# Reading a helical face: an antibody Fv against an LXG domain protein

## The target and its site

The target is the LXG domain-containing protein of Ligilactobacillus equi, of which the sequence below may be only one domain. LXG domains are best known from toxins secreted by Gram-positive bacteria. The binder is an antibody Fv, with heavy-chain residues marked H: and light-chain residues marked L:, each chain numbered sequentially from its first residue.

Target sequence: MAKRANLGIYMRTLSQVIDTTEQMGERLNPYFEDVKAQTQGQKELTAEDFATIQKNFHDGVVLYEANAKGLAEVQAPIQVIGMHKLLVAAYRDFYQGCVQMDASLDYQAHSVDQATFEAAEDQQTQAMDKVSSQVQRILRKLM

Starting Fv, heavy then light chain: VH: EVQLLESGGGLVQPGGSLRLSCAASGFTLSDYDMNWVRQAPGKGLEWVSSIEVDSDHTYYADSVKGRFTISRDNSKNTLYLQMNSLRAEDTAVYYCAGLDPKTDEEVWGQGTTVTVSS VL: DIQMTQSPSSLSASVGDRVTITCRSSQRVALSVNWYQQKPGKAPKLLIFVAFVLDSGVPSRFRGSGSETDFTLTISGLQPEDSATYYCQQDRTKPQTFGGGTKVEIK

Co-folded model of the target and the binder:
Amino acid sequence: MAKRANLGIYMRTLSQVIDTTEQMGERLNPYFEDVKAQTQGQKELTAEDFATIQKNFHDGVVLYEANAKGLAEVQAPIQVIGMHKLLVAAYRDFYQGCVQMDASLDYQAHSVDQATFEAAEDQQTQAMDKVSSQVQRILRKLM
Amino acid sequence: EVQLLESGGGLVQPGGSLRLSCAASGFTLSDYDMNWVRQAPGKGLEWVSSIEVDSDHTYYADSVKGRFTISRDNSKNTLYLQMNSLRAEDTAVYYCAGLDPKTDEEVWGQGTTVTVSS
Amino acid sequence: DIQMTQSPSSLSASVGDRVTITCRSSQRVALSVNWYQQKPGKAPKLLIFVAFVLDSGVPSRFRGSGSETDFTLTISGLQPEDSATYYCQQDRTKPQTFGGGTKVEIK
């Protein structure tokens, strides 16, 4: 029988997901911009660049998967159960967008499928807007 | 039930060394993020060093980097702070503290006093 | 490193008063701010974590608020046992830095 949600455990989980998502986003942004520049014909990335991007994008996918799982597993306070379910769904959509973006790169051929990359970018942006919205709703209810 | 007890403080001359110990009881120390925090007489709290759960990655304040080493001995359930090249400004009460990520419980020791004086 | 600027450095208030202590971070820390109470000769005691969540056993007269860079600790209905020094701390980014402290004295 699962225990009732502890506000402290829930808020530490939510806060950690917020912090690590933002920190990883800051870490990945220069690599994202490099790939985007190549898709636009503004830059040609070397084999070494692709190896570095691969490492960083993989680390991001691993982190976002762990966060999505942590959010799905934590028990939300009764006052925010509905908002939390929407948050879990939105975060999973964000994670899937990150997986799709990583898949748009061919690390052996040093190429990027532009259509897949752009679709993944749109998915991540739309999902993160929903994540931010649900986080704000949850905070307004609990704070 | 869960306790931290610091020891190893004392009076030492500038340039000397001390090793602080922090014995944990009621929990497994390697399951916690562990920290050393110090407080100079009449001053505020200053974070000194951390060792992460499981990974054993270590972190140091700039003021102690290169002189202090945090470590733990899991067989003795004890955290250590090796302090070398001690300076007058290292004079403080040193606390060990940990956070249990499973229970959100935070545990502090009572502190041990290090005095660095000629 | 993220610096935590705490104000005031000291205050004097009467039993029953409402006091407010502020803490500002040099970088965004979202909700990752803790508040500690320390009495002379004692280890710090956690009061509030994640900006607003009371630790177990902490009286409801304590309240944390804020997000991003600006945080407050409010004591409503100050009691004699609240005479202490209060510290904010960010724990989003290592090193986990403390504010300079606020000494609260009872008139």
């Amino acid at each position: 029988m699962a225990k009732r949600a502890n506000l402290g455990i829930y808020m530490r989980t939510l806060s950690q997901v917020i912090d690590t998502t933002e920190q990883m986003g800051e870490r990945l942004n220069p690599y994202f911009e490099d790939v985007k520049a190549q898709t636009q014909g503004q830059k040609e990335l070397t084999a070494e660049d692709f190896a570095t991007i691969q490492k960083n994008f993989h680390d991001g996918v691993v982190l976002y998967e762990a966060n999505a799982k942590g959010l799905a597993e934590v028990q939300a306070p009764i006052q925010v159960i509905g908002m939390h379910k929407l948050l879990v769904a939105a975060y999973r959509d964000f994670y899937q967008g990150c997986v799709q973006m990583d898949a748009s790169l061919d690390y052996q051929a040093h190429s990027v499928d532009q259509a897949t990359f752009e679709a993944a970018e749109d998915q991540q942006t739309q999902a993160m807007d929903k994540v931010s919205s649900q986080v704000q709703r949850i905070l307004r209810k609990l704070m | 039930e869960v306790q931290l007890l610091e020891s190893g403080g004392g009076l030492v001359q500038p340039g000397g060394s001390l090793r602080l110990s922090c014995a944990a009881s009621g929990f497994t120390l390697s399951d916690y993020d562990m920290n050393w925090v110090r407080q100079a007489p009449g001053k505020g709290l200053e974070w000194v060093s951390s060792i992460e759960v499981d990974s054993d990655h270590t972190y140091y304040a700039d003021s102690v980097k290169g002189r202090f080493t945090i470590s733990r001995d899991n067989s003795k359930n004890t955290l250590y702070l090796q302090m070398n090249s001690l300076r007058a400004e290292d004079t403080a009460v040193y606390y060990c503290a940990g956070l249990d990520p499973k229970t959100d419980e935070e545990v502090w020791g009572q502190g041990t006093t290090v005095t660095v004086s000629s | 490193d993220i610096q935590m600027t705490q104000s005031p450095s000291s205050l004097s208030a009467s039993v029953g008063d409402r006091v407010t202590i502020t803490c500002r971070s040099s970088q965004r820390v979202a909700l990752s701010v803790n508040w500690y109470q320390q009495k002379p000769g004692k280890a710090p005691k956690l009061l509030i974590f994640v900006a607003f969540v009371l630790d177990s056993g902490v009286p409801s007269r304590f309240r944390g608020s804020g997000s991003e860079t600006d945080f407050t600790l409010t004591i409503s209905g100050l009691q004699p046992e609240d005479s202490a020094t209060y510290y904010c701390q960010q724990d989003r980014t290592k090193p986990q830095t403390f504010g300079g402290g606020t000494k609260v004295e009872i008139k």

Everything below, structures and outcomes alike, is computed by a structure prediction model, not measured, and may not reflect real binding.

The site lies mostly on a helical stretch of the target between Leu7 and Glu26, joined by Leu139, Leu142 and Met143 near the C-terminus. It mixes greasy residues (Leu7, Met11, Leu142) with a basic one (Arg12) and acidic ones (Asp19, Glu22, Glu26).

## CDR-H3 over Arg12, CDR-L1 over the acidic stretch

The first mutant carries three substitutions: H:p.Lys102Arg, H:p.Asp104Leu and L:p.Arg28His. In the starting Fv, H:Lys102 only grazes target Ile9, H:Asp104 packs against target Arg12 and forms a salt bridge with it, and L:Arg28 forms a salt bridge with target Glu22. Owing to the three substitutions together, the complex is predicted to weaken, and the starting Fv remains the running best. The model no longer places the binder with confidence, so no new contacts can be read. Losing the acidic partner of Arg12 may contribute, but the shares cannot be separated.

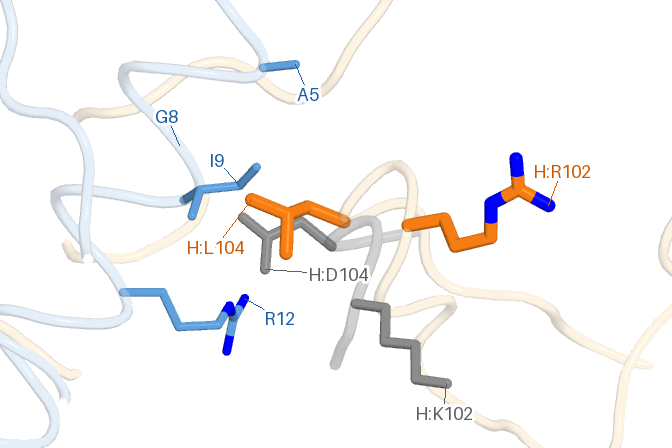
H:p.Asp104Leu and H:p.Lys102Arg beside target Ala5, Gly8, Ile9 and Arg12, with the old side chains gray, the new ones orange and the target blue. The close-ups each come from a single predicted structure, whose polar contacts are dashed; the text goes by what most predictions agree on, which may be fewer bonds.

The next mutant changes the same CDR-H3 position alone, by H:p.Asp104Asn. The aspartate it replaces packs on target Arg12 and pairs with its charge. Effect on affinity, H:p.Asp104Asn: beneficial, by prediction, and the mutant becomes the running best. H:Asn104 now hydrogen-bonds to Arg12. A neutral polar side chain evidently still suits the arginine, though the contacts do not explain why it outranks a charged partner.

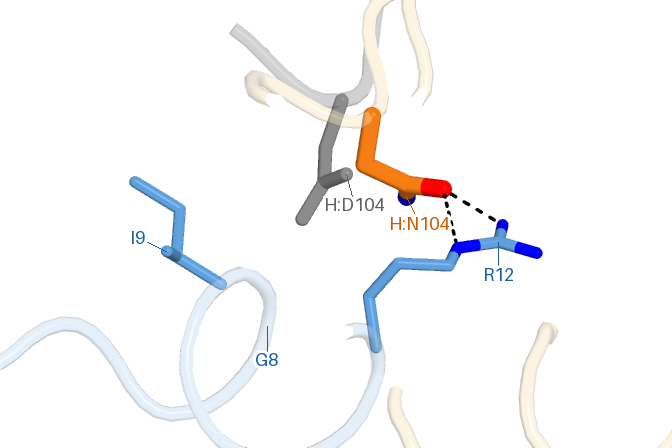
H:p.Asp104Asn beside target Gly8, Ile9 and Arg12.

In CDR-L1, the substitution L:p.Ser32Asp is tried on the running best. L:Ser32 hydrogen-bonds to target Ser15 and Asp19. Should L:p.Ser32Asp be made, recognition of the target is expected to deteriorate, so the running best stands. The new aspartate keeps the bond to Ser15 but sits close to Asp19, and L:Arg92 no longer packs on that residue. Repulsion between two negative charges is the likely reason.

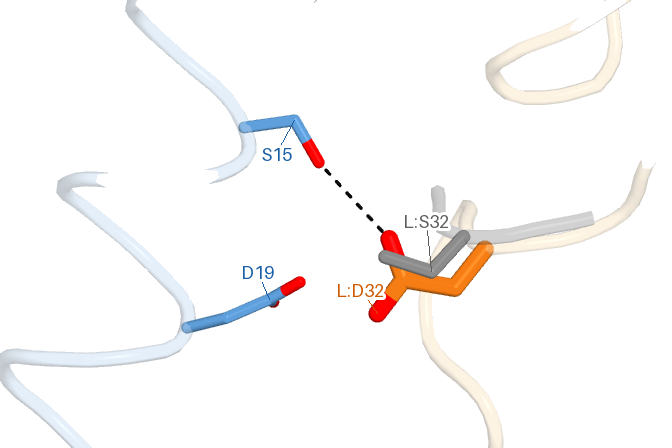
L:p.Ser32Asp beside target Ser15 and Asp19.

Another mutant combines H:p.Thr103Val, L:p.Arg28Asn and L:p.Val53Ala. Before the change, H:Thr103 brushes target Ile9, L:Arg28 holds its salt bridge with Glu22, and L:Val53 packs on target Leu7 and Met11. The three substitutions make predicted binding much weaker, and the running best is kept. The binder settles in a different pose: H:Val103 lightly touches Ser15, L:Asn28 has no steady contact, and L:Ala53 skims Thr20 and Gln23. Asparagine cannot replace the lost positive charge, and alanine offers less greasy surface than valine; either may matter.

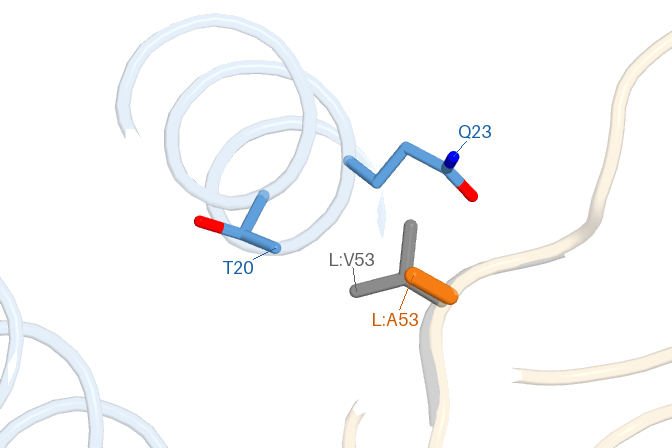
L:p.Val53Ala near target Thr20 and Gln23, with the old binder laid onto the new pose.

## CDR-L2 in the greasy groove, with CDR-H3 alongside

Here H:p.Leu99Tyr, L:p.Val50Ile and L:p.Phe52Tyr are introduced together. H:Leu99 makes slight contact with target Arg12, L:Val50 packs on Met11, Arg12 and Ser15, and L:Phe52 packs on Met11, Leu142 and Met143. Predicted binding affinity following this trio turns out far lower, and the running best is unchanged. No reliable placement remains from which to read contacts. Tyrosine's added hydroxyl may sit poorly among the greasy residues around L:52, but the mutant cannot assign the loss to one position.

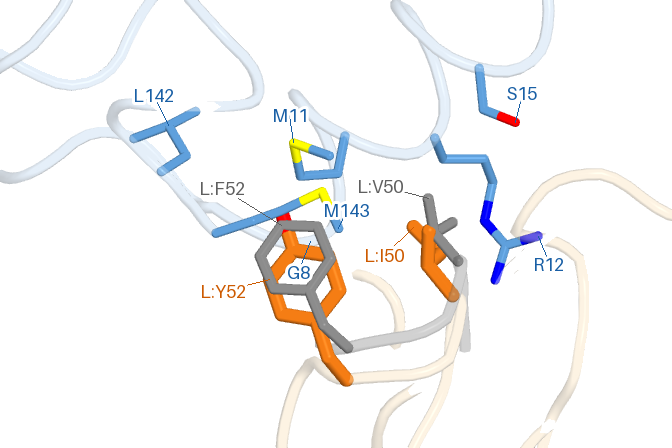
L:p.Val50Ile and L:p.Phe52Tyr beside target Gly8, Met11, Arg12, Ser15, Leu142 and Met143.

The following mutant joins H:p.Asn104Asp, which restores the starting residue, to L:p.Arg28Gln and L:p.Arg92Gln. H:Asn104 hydrogen-bonds to target Arg12, and L:Arg28 pairs with Glu22. L:Arg92 packs on Asp19, forms salt bridges with Asp19 and Glu22, and hydrogen-bonds to Gln23 through its backbone. Owing to these substitutions, the complex weakens severely in the model, and none is carried forward. The binding pose is no longer trustworthy. Removing two positive charges that face acidic target residues is a plausible cause, though the effects remain entangled.

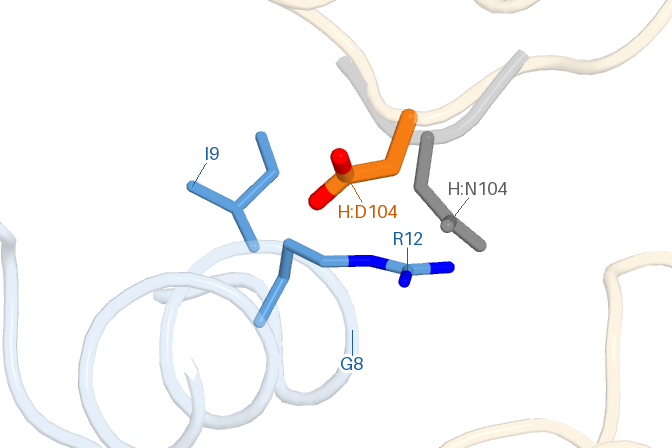
H:p.Asn104Asp beside target Gly8, Ile9 and Arg12, with the variant laid onto the earlier design's pose.

Next, L:p.Phe52Gly is tested by itself. L:Phe52 packs on target Met11, Leu142 and Met143. Effect on affinity, L:p.Phe52Gly: detrimental, as predicted, and phenylalanine stays in the running best. The glycine manages only a slight touch on Met143. With no side chain, it likely gives up the hydrophobic packing that the aromatic ring supplies.

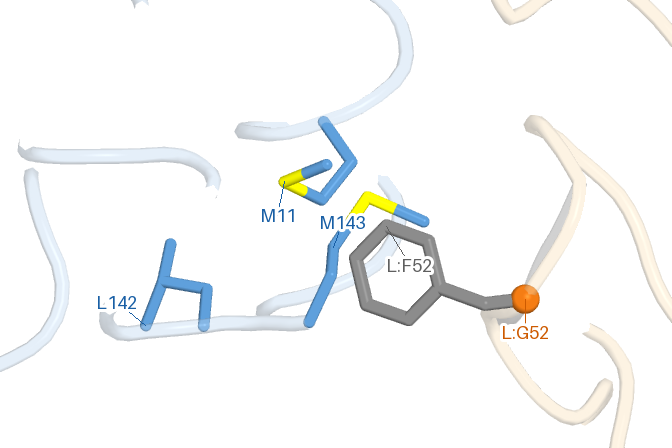
L:p.Phe52Gly beside target Met11, Leu142 and Met143.

## CDR-L3 at Asp19, and back to CDR-H3

In CDR-L3, the single substitution is L:p.Arg92Gly. The arginine packs on target Asp19, forms salt bridges with Asp19 and Glu22, and has a backbone hydrogen bond to Gln23. Should L:p.Arg92Gly be made, recognition of the target is expected to deteriorate sharply, so the arginine stays. The model finds no dependable pose. Glycine has neither the charge nor the bulk to replace the arginine's side-chain contacts, which is the likely problem.

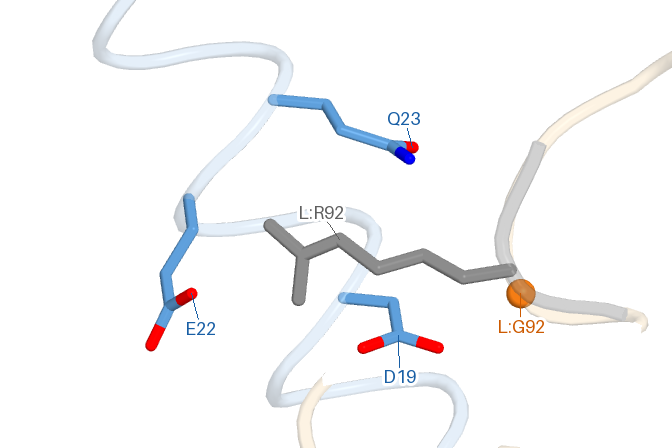
L:p.Arg92Gly beside target Asp19, Glu22 and Gln23, with the variant laid onto the earlier design's pose.

A further mutant brings together H:p.Leu99Ile, H:p.Pro101Gly and L:p.Phe52Tyr. H:Leu99 and H:Pro101 each make marginal contact with target Arg12, while L:Phe52 packs on Met11, Leu142 and Met143. The trio makes predicted binding much weaker, leaving the running best in place. Its contacts are too uncertain to interpret. Glycine may make the CDR-H3 loop more flexible than proline does, but that is only one possible contribution among three.

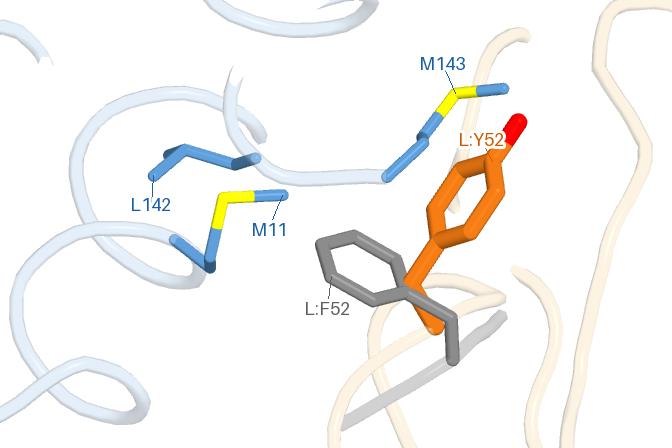
L:p.Phe52Tyr beside target Met11, Leu142 and Met143.

The same CDR-H3 proline is now replaced alone, by H:p.Pro101Lys. As before, H:Pro101 lies at the edge of target Arg12. Predicted binding affinity following H:p.Pro101Lys turns out higher, and the mutant becomes the running best. Yet the lysine forms no steady contact with the target, so the contacts leave the gain unexplained.

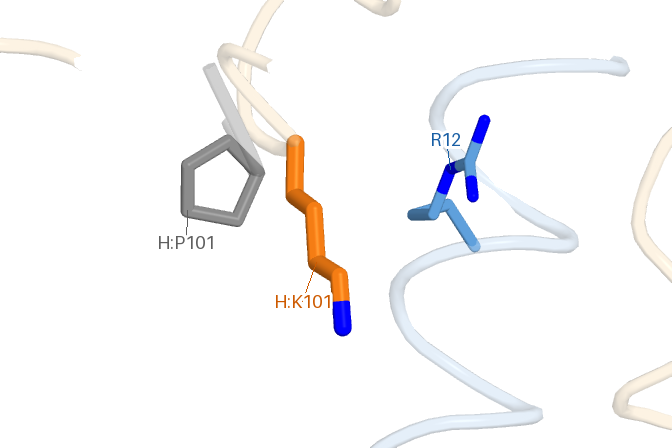
H:p.Pro101Lys beside target Arg12.

## The light-chain loops together

With H:Lys101 in place, L:p.Ala30Ile is tried in CDR-L1. L:Ala30 lightly touches target Ile18 and Asp19. Owing to L:p.Ala30Ile, the complex is predicted to weaken, and alanine remains in the running best. The isoleucine does pack on Ile18, but L:Val50 loses its packing on Ser15 and L:Thr93 its hydrogen bond to Gln23. The larger side chain probably gains local greasy contact at the expense of its neighbors.

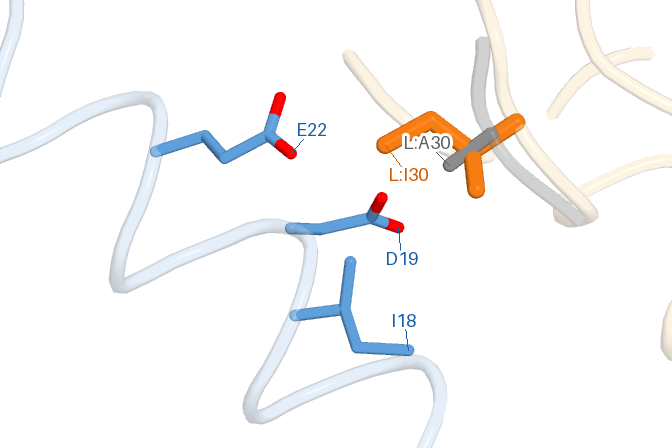
L:p.Ala30Ile beside target Ile18, Asp19 and Glu22.

The next mutant combines L:p.Phe49Gln, L:p.Val50Tyr and L:p.Arg92Asn. L:Phe49, a framework residue, packs on target Gly8 and Arg12; L:Val50 packs on Met11 and Ser15; L:Arg92 holds Asp19, Glu22 and, through its backbone, Gln23. Effect on affinity, the three combined: strongly detrimental, by prediction, and the running best does not change. No confident arrangement survives. The set trades away an aromatic ring and a positive charge, either of which could matter, and the individual effects are unresolved.

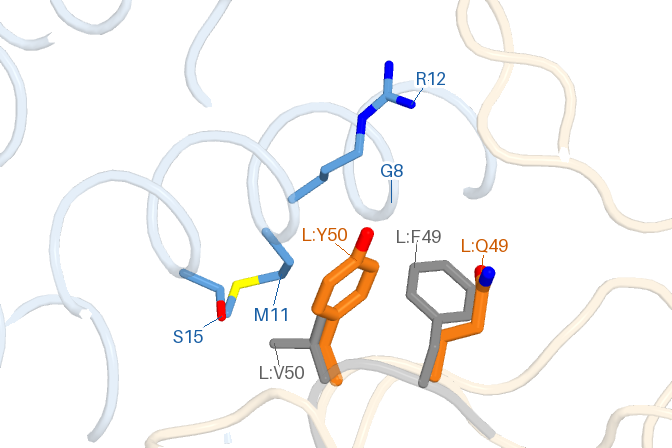
L:p.Val50Tyr and L:p.Phe49Gln beside target Gly8, Met11, Arg12 and Ser15.

Now H:p.Thr103Ile, L:p.Ala30Ile and L:p.Arg92Tyr are made together. H:Thr103 has no steady contact in the running best, L:Ala30 grazes target Ile18 and Asp19, and L:Arg92 has the packing, salt bridges and backbone bond already described. Should all three be made, recognition of the target is expected to improve, and the mutant becomes the running best. H:Ile103 lightly touches Ile9, L:Ile30 packs on Ile18 and Glu22, and L:Tyr92 packs on Asp19 and Gln23 while keeping the backbone bond to Gln23. L:Thr93 again loses its bond to Gln23. The broad tyrosine may replace charge pairing with packing, but the gain belongs to the combination.

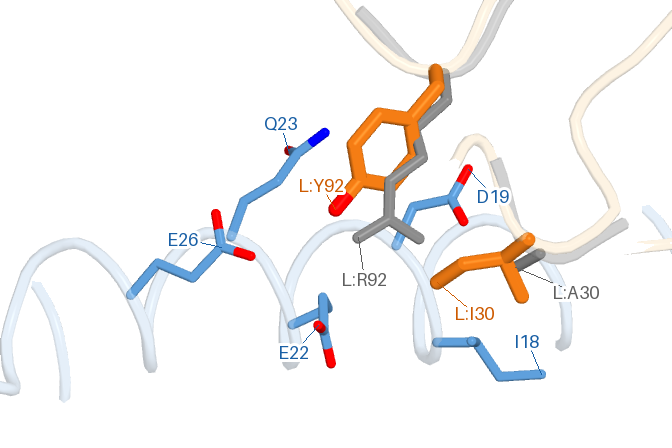
L:p.Arg92Tyr and L:p.Ala30Ile beside target Ile18, Asp19, Glu22, Gln23 and Glu26.

Building on that set, another mutant carries L:p.Phe52Asn, L:p.Asp91Arg and L:p.Tyr92Thr. L:Phe52 packs on target Met11, Leu142 and Met143, L:Asp91 slightly touches Arg12, and L:Tyr92 packs on Asp19 and Gln23 with its backbone bond to Gln23. The three substitutions make predicted binding much weaker, and the running best stands. The interface is no longer modelled reliably. Two aromatic rings are lost and a positive charge is placed near Arg12; any of these may hurt.

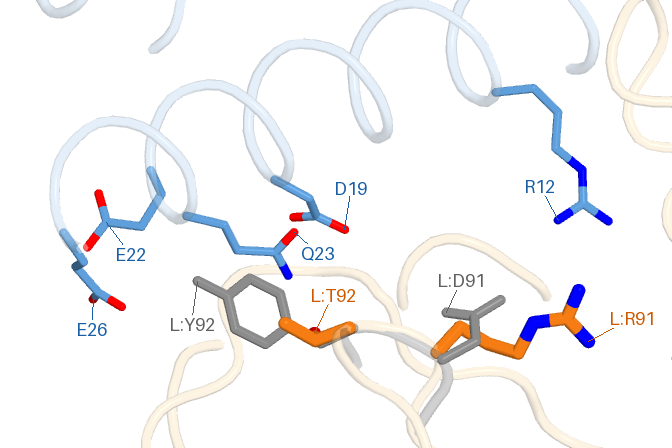
L:p.Tyr92Thr and L:p.Asp91Arg beside target Arg12, Asp19, Glu22, Gln23 and Glu26, with the variant laid onto the earlier design's pose.

## CDR-H3 position 104 revisited

H:p.Asn104Tyr is tested alone. In the running best, H:Asn104 packs on target Gly8, Ile9 and Arg12 and hydrogen-bonds to Arg12. Predicted binding affinity following H:p.Asn104Tyr turns out far lower, so asparagine is retained. The tyrosine still packs on Arg12, but the pose shifts, and H:Leu99 and H:Lys101 lose their packing on that residue. The likely reason is size: the bulkier side chain displaces its neighbors.

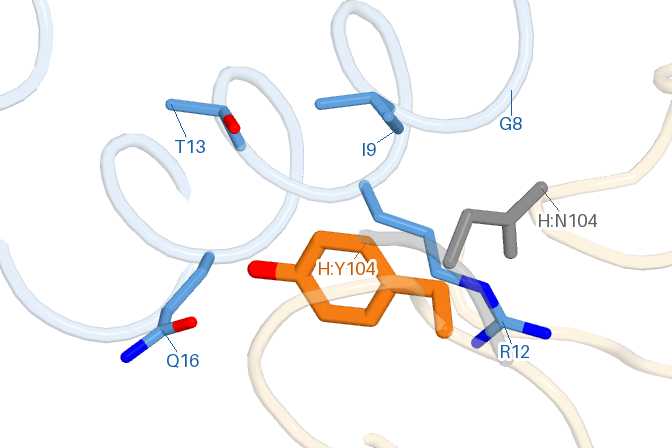
H:p.Asn104Tyr beside target Gly8, Ile9, Arg12, Thr13 and Gln16.

## The final interface and what the target wants

The overall best is the mutant that combines H:p.Asp104Asn, H:p.Pro101Lys, H:p.Thr103Ile, L:p.Ala30Ile and L:p.Arg92Tyr. It is predicted to bind far better than the starting Fv, with a confidently modelled interface.

Final Fv, heavy then light chain: VH: EVQLLESGGGLVQPGGSLRLSCAASGFTLSDYDMNWVRQAPGKGLEWVSSIEVDSDHTYYADSVKGRFTISRDNSKNTLYLQMNSLRAEDTAVYYCAGLDKKINEEVWGQGTTVTVSS VL: DIQMTQSPSSLSASVGDRVTITCRSSQRVILSVNWYQQKPGKAPKLLIFVAFVLDSGVPSRFRGSGSETDFTLTISGLQPEDSATYYCQQDYTKPQTFGGGTKVEIK

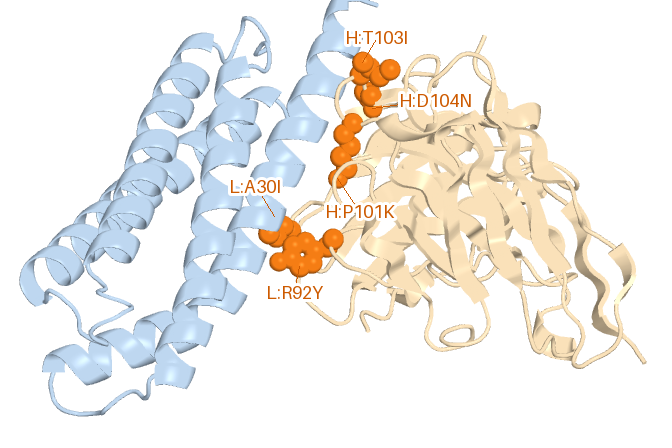
The whole final complex, with the target pale blue, the binder pale orange and the side chains that differ from the start shown as orange spheres.

The predictions favor a binder that treats this site as three neighboring surfaces. Around target Arg12, they favor a compact, neutral polar residue at H:104: asparagine outranks aspartate, and tyrosine is far worse. Lysine at H:101 helps when tested alone, for reasons the contacts do not show. H:Leu99 also packs on Arg12, but its replacements are tried only in groups.

Against target Met11, Leu142 and Met143, the predictions favor phenylalanine at L:52. Glycine alone weakens the design, while tyrosine and asparagine appear only in failing combinations. L:Val50, L:Val53 and L:Phe49 extend this greasy surface, and keeping them is prudent, though no single substitution isolates their value.

Along the acidic stretch, a small, neutral serine suits L:32, where aspartate meets the like charge of Asp19. L:Arg28 pairs with Glu22; its neutral or weakly basic replacements all occur in losing groups, so its importance is likely but unproven. At L:92, the side chain needs substance: glycine alone is far worse, while tyrosine belongs to an improving set, so arginine's charge is not indispensable there. Isoleucine at L:30 hurts alone yet features in that same set, a reminder that its value depends on its surroundings.

What to avoid, then, is added negative charge beside Asp19, excess bulk at H:104, and the loss of large side chains at L:52 and L:92.